Recognition of cyclin pch1 by a helical minibinder

The site on cyclin pch1 from Harpellales posed a problem of mixed chemistry. Its largely helical surface set aromatic and aliphatic side chains among lysines, arginines and smaller polar groups, so a partner had to cover nonpolar patches without stranding the charges and hydrogen-bonding groups beside them.

Target sequence: MSCEQWIFCKDDLFNTPSIIDGSTFDQEWEQRYKGINFIHKVIRQLKLPQVVATTASVYFNRFYMRKSLTEFHPYDIAGTVLFLSSKVEEKAVGLTGISHACAQVGAQASLPLDDKSVLTWKNLILKNEPLVMEMNCFDLVPIHPYENIMATLSNLKRNF

Starting binder, 91 residues: SEEQYEEFLREMVETFELVAEKLPEDKRRRLLEAIDRAENGEESYPKLFNKALEIFRDDDSMAYLVLELKFVYQDLEVAVELEREEEERRR

This is the structural model for those sequences.
């Protein structure tokens, strides 16, 4: 019962769980954008390297090839994949640090570390972490797709 | 970065134009029109990628590439927009 090593199944390209649940392509894309935007805002607040956001974004997109945006809010998964990515990229700031940054980005405001929403975020991330790992097939490594996609494009151009 | 975003778009457009020359006439026309609309600002690049997915529906390697292009595009665009916002705050 192992997942494939590549990022997406062919059948999932046109029938994501979100589409099956009734989202339009545009609605799904808008929700993915919100999650990716949240990821980048949190890493910038924490002053983490861009590669943490990039790896988290891959985990986010893999998750939503297998789960619906109507069931799992994009911010909740965004925070969870960031926590995982920070550990994978060896730039860990701890659960409290991630949770505090998520709470502040979500509130668009500075909050004390003991704010109630920080605890809410900690519980949310811990709850979702096993599922995010499972939906990523426990293949949780640094993933830097820009260099790979640029190489693929270059190879295609060269073979014409 | 802004440079990565611009390089990505240039490389993607050039590749799609080359691949379009190998497509049947109706698919070639549709892909080139979609590229033109995105480059002219008449449609978004996500719309171009959606049209390309349909055009390459029966070409597994190209369909996977187009989806990966969509995800990389979104990540780059978000990063660039936040970079621009940060520069505006420094003024």
């Amino acid at each position: 019962m192992s997942c494939e090593q590549w990022i997406f199944c062919k059948d999932d390209l046109f029938n994501t769980p979100s589409i099956i649940d009734g989202s339009t392509f545009d609605q799904e894309w808008e929700q993915r954008y919100k999650g990716i935007n949240f990821i980048h805002k949190v890493i910038r607040q924490l002053k983490l390297p861009q590669v943490v956001a990039t790896t988290a974004s891959v985990y986010f997109n893999r998750f939503y090839m297998r789960k619906s945006l109507t069931e799992f809010h994009p911010y909740d998964i965004a925070g969870t994949v960031l926590f995982l990515s920070s550990k994978v990229e060896e730039k860990a700031v701890g659960l409290t640090g991630i949770s505090h940054a998520c709470a502040q980005v979500g509130a668009q405001a500075s909050l004390p570390l003991d704010d109630k929403s920080v605890l809410t975020w900690k519980n949310l991330i811990l709850k979702n972490e096993p599922l995010v790992m499972e939906m990523n097939c426990f293949d949780l490594v640094p993933i830097h797709p820009y260099e790979n996609i640029m190489a693929t494009l270059s190879n295609l151009k060269r073979n014409f | 970065s802004e440079e990565q975003y611009e390089e990505f778009l240039r490389e993607m457009v050039e590749t799609f134009e080359l691949v379009a020359e190998k497509l049947p006439e109706d698919k070639r026309r549709r892909l080139l029109e979609a590229i033109d609309r995105a480059e002219n600002g008449e449609e978004s690049y996500p719309k171009l990628f959606n049209k390309a997915l349909e055009i390459f529906r029966d070409d597994d390697s190209m369909a996977y590439l187009v989806l990966e292009l969509k995800f990389v595009y979104q990540d780059l665009e978000v990063a660039v927009e936040l970079e621009r916002e940060e520069e505006e705050r420094r003024r």

The binder met the target chiefly through its first and fourth helices, with help from the third. Every interface described here was a computer model, and every effect on binding was predicted from such models rather than measured. Each variant was compared with the template, the best design up to that point. All mutations were in the binder.

1. Mutating phenylalanine 8 to glutamate and leucine 67 to isoleucine had a strongly negative predicted effect. In the first helix, the binder's Phe8 had rested on target Ile149 and Met150. Glu8 met Tyr146 instead, and binder Gln4 and Glu7 lost their hold on this region. Ile67, in the fourth helix, kept the contact with target Leu13. Placing a carboxylate at a nonpolar patch was the likelier cause, although it was not tested alone.

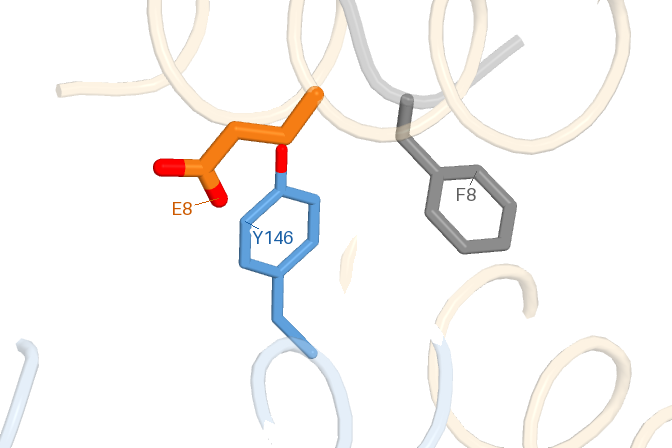
Phenylalanine 8 to glutamate near target Tyr146, with the old binder laid onto the new pose, the old side chain in gray, the new one in orange and target residues in blue. Here and below, any dashes link polar atoms that lie close in one sampled model; the text follows the consensus of the predictions, so the two can differ.

2. With leucine 65 changed to alanine and leucine 67 to phenylalanine, the variant came out level in the prediction and was not kept. Ala65 all but gave up target Ile149, whereas Phe67 retained Leu13 and also reached Met65. A loss and a gain along the fourth helix may have cancelled.

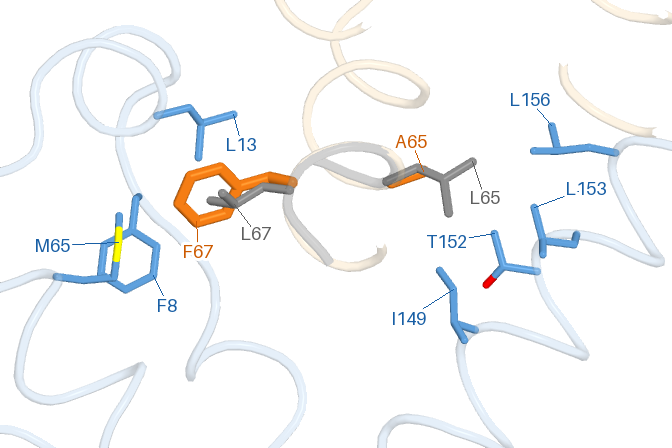
Leucine 65 to alanine and leucine 67 to phenylalanine, with target residues including Leu13, Met65 and Ile149.

3. A variant combining glutamate 14 to aspartate with phenylalanine 71 to leucine came out far behind in the prediction. The shorter Asp14 preserved the first helix's salt bridge to target Lys157 but no longer lay against that side chain. From the fourth helix, Phe71 had spanned target Trp29, Arg32 and Asn61, while leucine reached only Asn61. Either reduction in covered surface could have contributed.

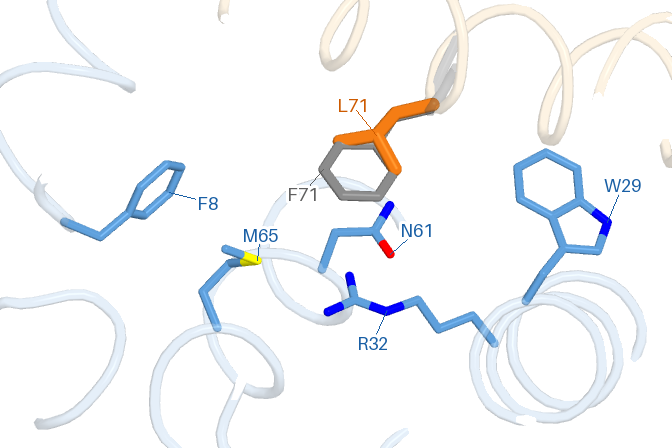
Phenylalanine 71 to leucine, with target Trp29, Arg32, Asn61 and Met65.

4. The predicted effect of valine 19 to tyrosine together with alanine 79 to methionine was positive. In the first helix, Tyr19 kept valine's contact with target Phe160 and extended to Leu156. In the fourth, Ala79 had only grazed the target, whereas Met79 settled against His40 and Gln50. Both larger side chains plausibly filled unused space, though their shares could not be separated. This variant became the template.

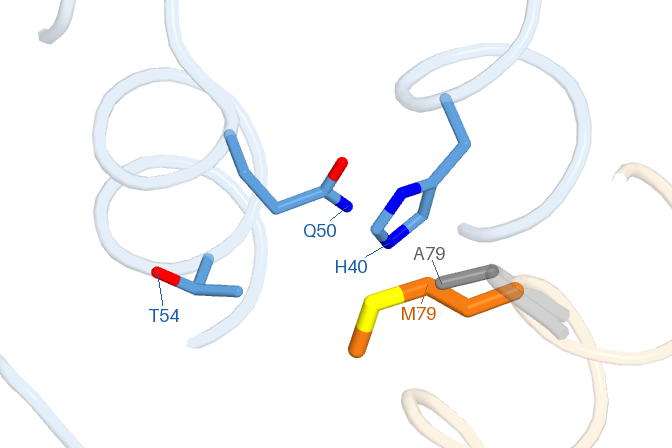
Alanine 79 to methionine, with target His40, Gln50 and Thr54.

5. Glutamine 74 to methionine and glutamate 77 to phenylalanine, both in the fourth helix, were neutral in the prediction, and the template stood. Met74 gave up a hydrogen bond to the backbone of target Trp29 but still lay against Trp29, Arg32 and Tyr33, and added Ile36. Phe77 touched target Tyr33 as glutamate had. Extra nonpolar contact may have paid for the lost bond.

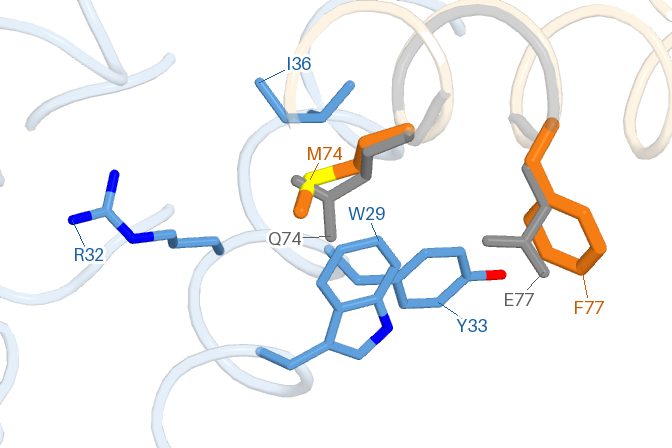
Glutamine 74 to methionine and glutamate 77 to phenylalanine, with target Trp29, Arg32, Tyr33 and Ile36.

6. Pairing phenylalanine 71 to leucine with leucine 82 to arginine gave a large negative predicted effect. Leu71 again lost target Arg32. Farther along the fourth helix, Leu82 had nestled against target His40, Lys41 and Arg44, whose long basic side chains offer hydrocarbon stems as well as charges. Arg82 formed a hydrogen bond to Asn37, but left Arg44 and brought a positive charge close to Lys41. Repulsion probably compounded the poorer packing.

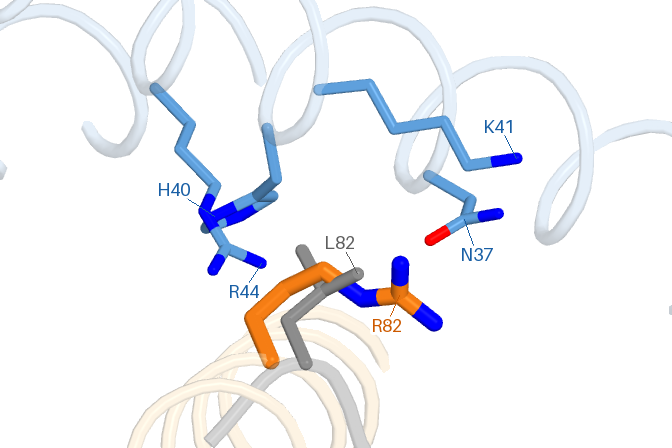
Leucine 82 to arginine, with target Asn37, His40, Lys41 and Arg44.

7. When glutamate 77 was changed to tyrosine and leucine 82 to alanine, the variant fell behind in the prediction. Tyr77 maintained the contact with target Tyr33, but Ala82 lost His40 and Lys41 and scarcely reached Arg44. Since an aromatic ring at position 77 had been tolerated in variant 5, the shortening at position 82 seemed the more likely cause.

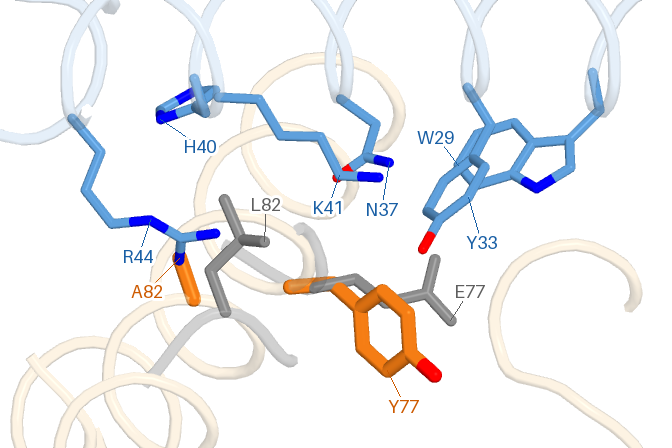
Glutamate 77 to tyrosine and leucine 82 to alanine, with target residues including Tyr33, His40, Lys41 and Arg44.

8. Glutamine 4 to tyrosine, made with leucine 76 to glutamate, put the variant far behind in the prediction. Both original residues had leaned on target Tyr146, from the first and fourth helices respectively. The variant could not be placed on the target with confidence, so its contacts were unknown. Crowding by the new ring and burial of the new charge were both possible, but conjectural.

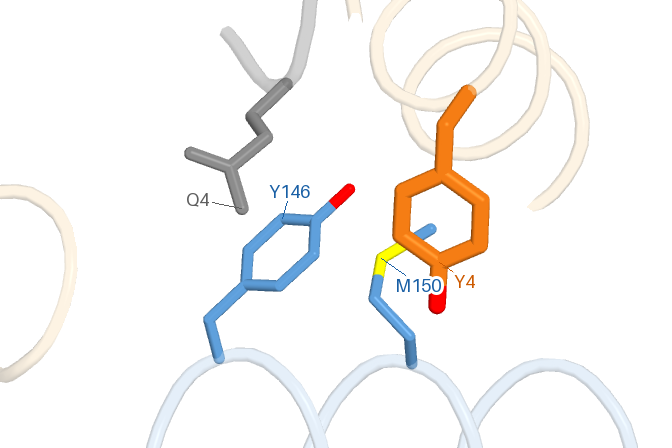
Glutamine 4 to tyrosine near target Tyr146 and Met150, with the variant laid onto the earlier design's pose.

9. The variant carrying asparagine 50 to glutamine and serine 61 to lysine came out ahead in the prediction. In the third helix, Gln50 lay against target Phe25 as asparagine had, and binder Lys70 now joined it there. Position 61, in the fourth helix, made no lasting target contact with either side chain. Better coverage of Phe25 may have helped, but the contacts explained little of the gain. Both mutations entered the template.

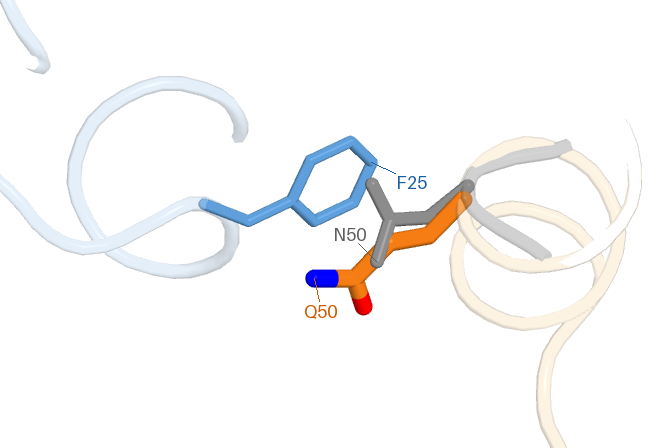
Asparagine 50 to glutamine, with target Phe25.

10. Glutamine 4 to isoleucine and glutamate 7 to arginine left the prediction essentially unchanged, and neither was retained. Ile4 still met target Tyr146. Arg7 kept Met150 but lacked glutamate's hydrogen bond to Tyr146, a ring that the binder's Phe8 now touched. This end of the first helix apparently could do without that bond when the packing survived.

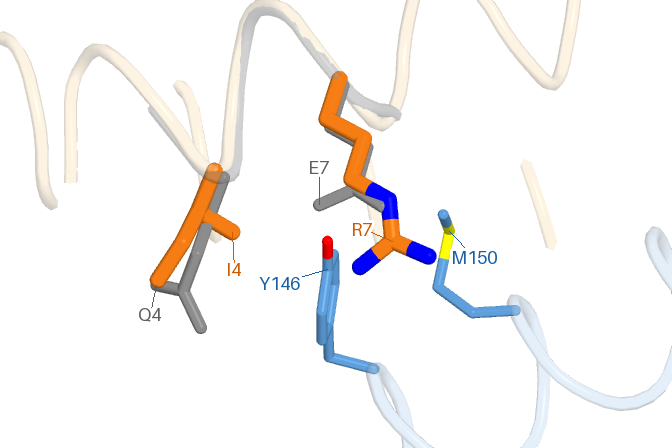
Glutamine 4 to isoleucine and glutamate 7 to arginine, with target Tyr146 and Met150.

11. The predicted effect was negative for glutamine 74 to valine combined with aspartate 75 to serine. Val74 gained target Ile36 but lost Arg32 and the backbone hydrogen bond to Trp29. Asp75 had hydrogen-bonded to target His40 and Ser57, which the shorter serine merely brushed. Because variant 5 had tolerated losing the backbone bond, suspicion fell on the missing aspartate bonds or on valine's short reach.

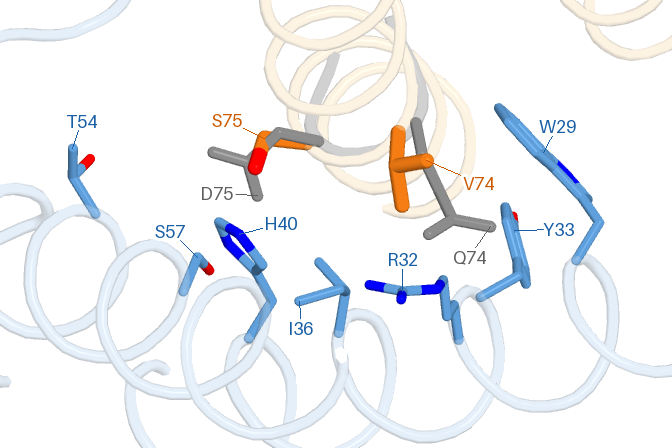
Glutamine 74 to valine and aspartate 75 to serine, with target residues including Trp29, Arg32, His40 and Ser57.

12. Glutamine 4 to isoleucine, this time with phenylalanine 71 to leucine, came out behind in the prediction. Ile4 preserved the contact with target Tyr146. In this template Phe71 touched target Arg32, Asn61 and Met65, of which leucine kept only Asn61, and binder Leu67 also slipped off Met65. As Ile4 had been tolerated in variant 10, the result pointed to the loss of the broad, flat ring.

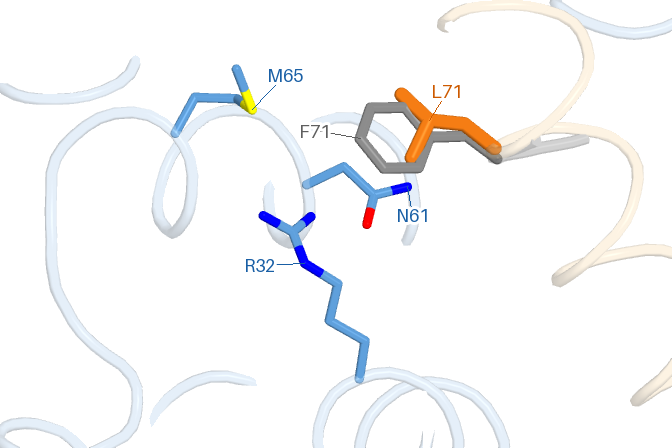
Phenylalanine 71 to leucine, with target Arg32, Asn61 and Met65.

13. No appreciable predicted effect followed from glutamine 50 to glutamate and leucine 65 to methionine, so the template stayed. Glu50 remained on target Phe25, although its charge lay near that of Asp26. Methionine at binder position 65 exchanged target Leu153 for Leu156. Trading one leucine neighbour for another presumably cost little, and any repulsion was mild or offset.

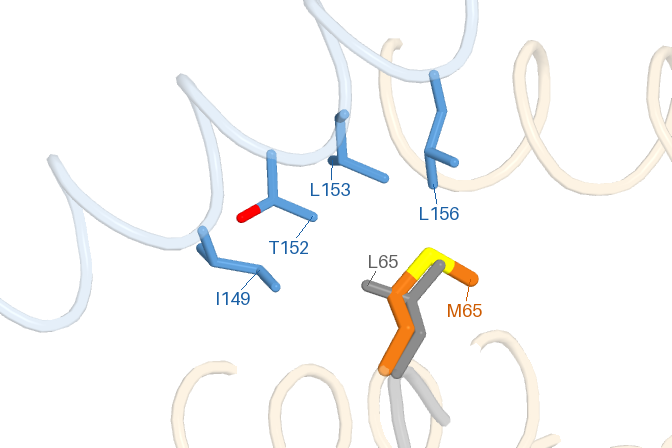
Leucine 65 to methionine, with target Ile149, Thr152, Leu153 and Leu156.

14. Changing leucine 82 to phenylalanine and glutamate 83 to leucine had a markedly negative predicted effect. Phe82 touched the same target residues as leucine, His40, Lys41 and Arg44. Glu83 had only skirted Arg44, and Leu83 made no consistent contact. Binder Arg89, meanwhile, came close to the like charge of Arg44. The contacts did not fully explain so large a loss, but an ill-fitting ring or the removal of an acid near this basic patch could have contributed.

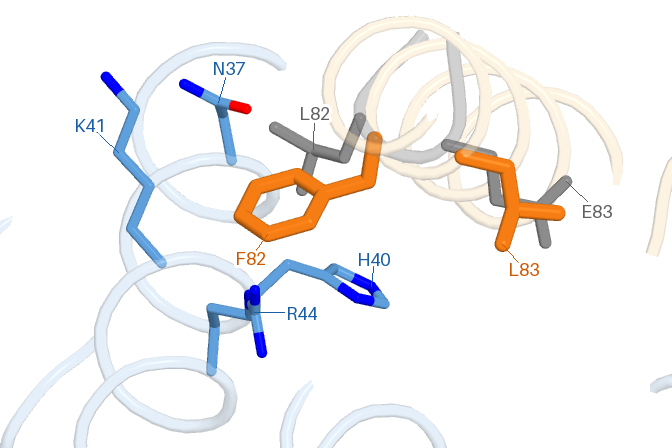
Leucine 82 to phenylalanine and glutamate 83 to leucine, with target Asn37, His40, Lys41 and Arg44.

15. Methionine 12 to glutamate with phenylalanine 71 to tryptophan left the variant far behind in the prediction. Position 12, in the first helix, hardly touched target Leu153 before or after. Trp71 kept target Asn61 and Met65 but lost Arg32. Elsewhere, the third helix gained contacts while binder Glu7, Leu65 and Leu67 lost some. The larger ring may have shifted the binder, or the new charge may have disturbed its fold.

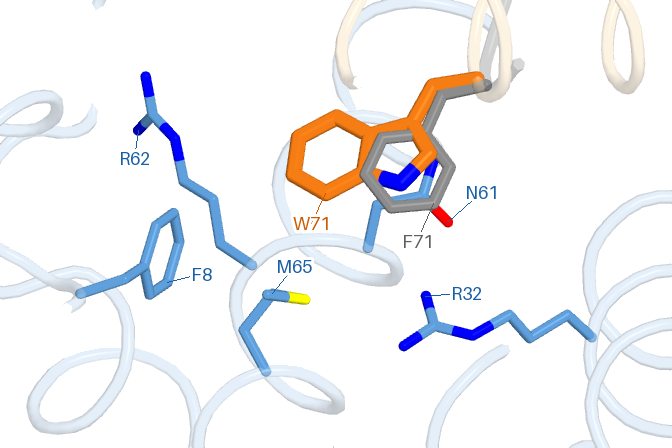
Phenylalanine 71 to tryptophan, with target residues including Arg32, Asn61 and Met65.

16. The prediction was about even for glutamate 14 to glutamine plus proline 46 to alanine, and the pair was not adopted. Gln14 replaced the salt bridge to target Lys157 with a hydrogen bond. In the third helix, Ala46 rested on target Trp29 as proline had, and binder Lys47 formed a salt bridge with Asp26. Each old interaction seemed to have found an adequate substitute.

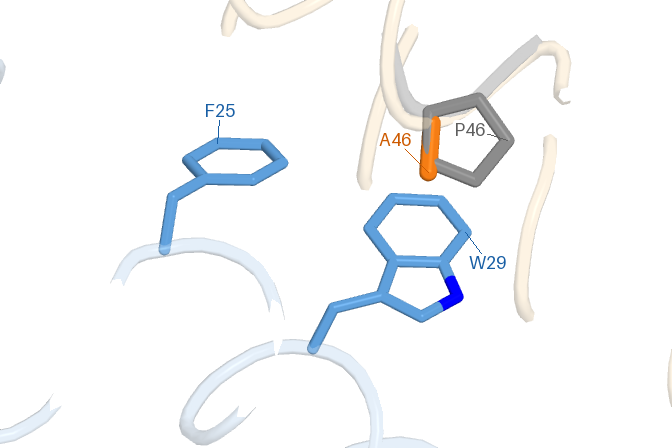
Proline 46 to alanine, with target Phe25 and Trp29.

17. Aspartate 60 to asparagine and tyrosine 73 to alanine had a neutral predicted effect, leaving the template in place. Asn60 gave up the salt bridge to target Lys10, and Ala73 no longer reached Trp29. Binder Glu81 gained a hydrogen bond to target Tyr33 as Glu77 moved off it. The lost fourth-helix contacts were probably peripheral, or were compensated.

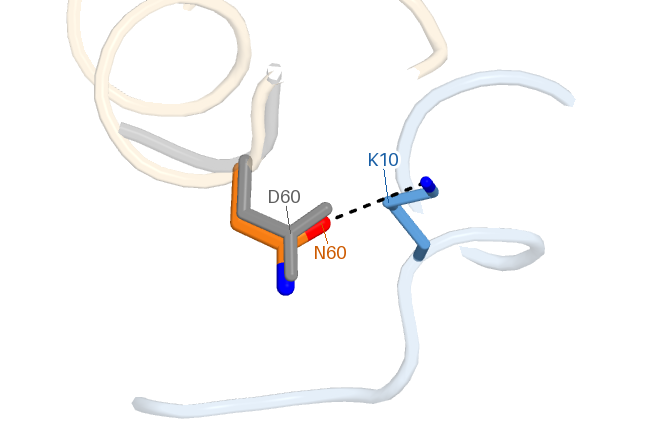
Aspartate 60 to asparagine, with target Lys10.

The best design overall was variant 9, which carried valine 19 to tyrosine, asparagine 50 to glutamine, serine 61 to lysine and alanine 79 to methionine. It came out ahead of the starting binder in the prediction, and its interface was modelled with confidence.

Final binder: SEEQYEEFLREMVETFELYAEKLPEDKRRRLLEAIDRAENGEESYPKLFQKALEIFRDDDKMAYLVLELKFVYQDLEVMVELEREEEERRR

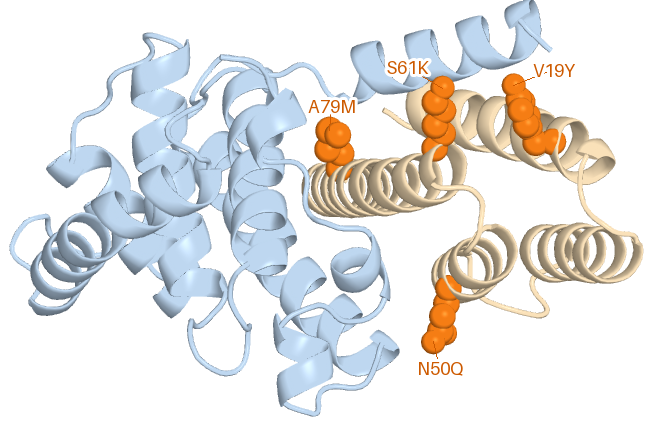
The whole final complex, with the target in pale blue, the binder in pale orange and the side chains that differ from the start as orange spheres.

Because mutations came in pairs, preferences at single positions remained inferences. Along the fourth helix, the predictions favored phenylalanine at binder position 71 against target Arg32, Asn61 and Met65, and a medium-sized aliphatic residue, leucine, at 82 against His40, Lys41 and Arg44. Between them, they favored a long side chain at 74 and an aspartate at 75 able to bond to target His40 and Ser57. They also favored keeping the binder's Phe8 on target Ile149 and Met150, and its Leu76 on Tyr146.

The predicted gains came with larger side chains: Tyr19 and Met79 together, reaching target Leu156, Phe160, His40 and Gln50, and, for less evident reasons, the binder's Gln50 with Lys61. The salt bridges from binder positions 14 and 60 appeared replaceable. The predictions argued against acids at the nonpolar positions 8 and 76, leucine or tryptophan at 71, shortening 74 and 75 together, and making position 82 tiny, aromatic or positively charged.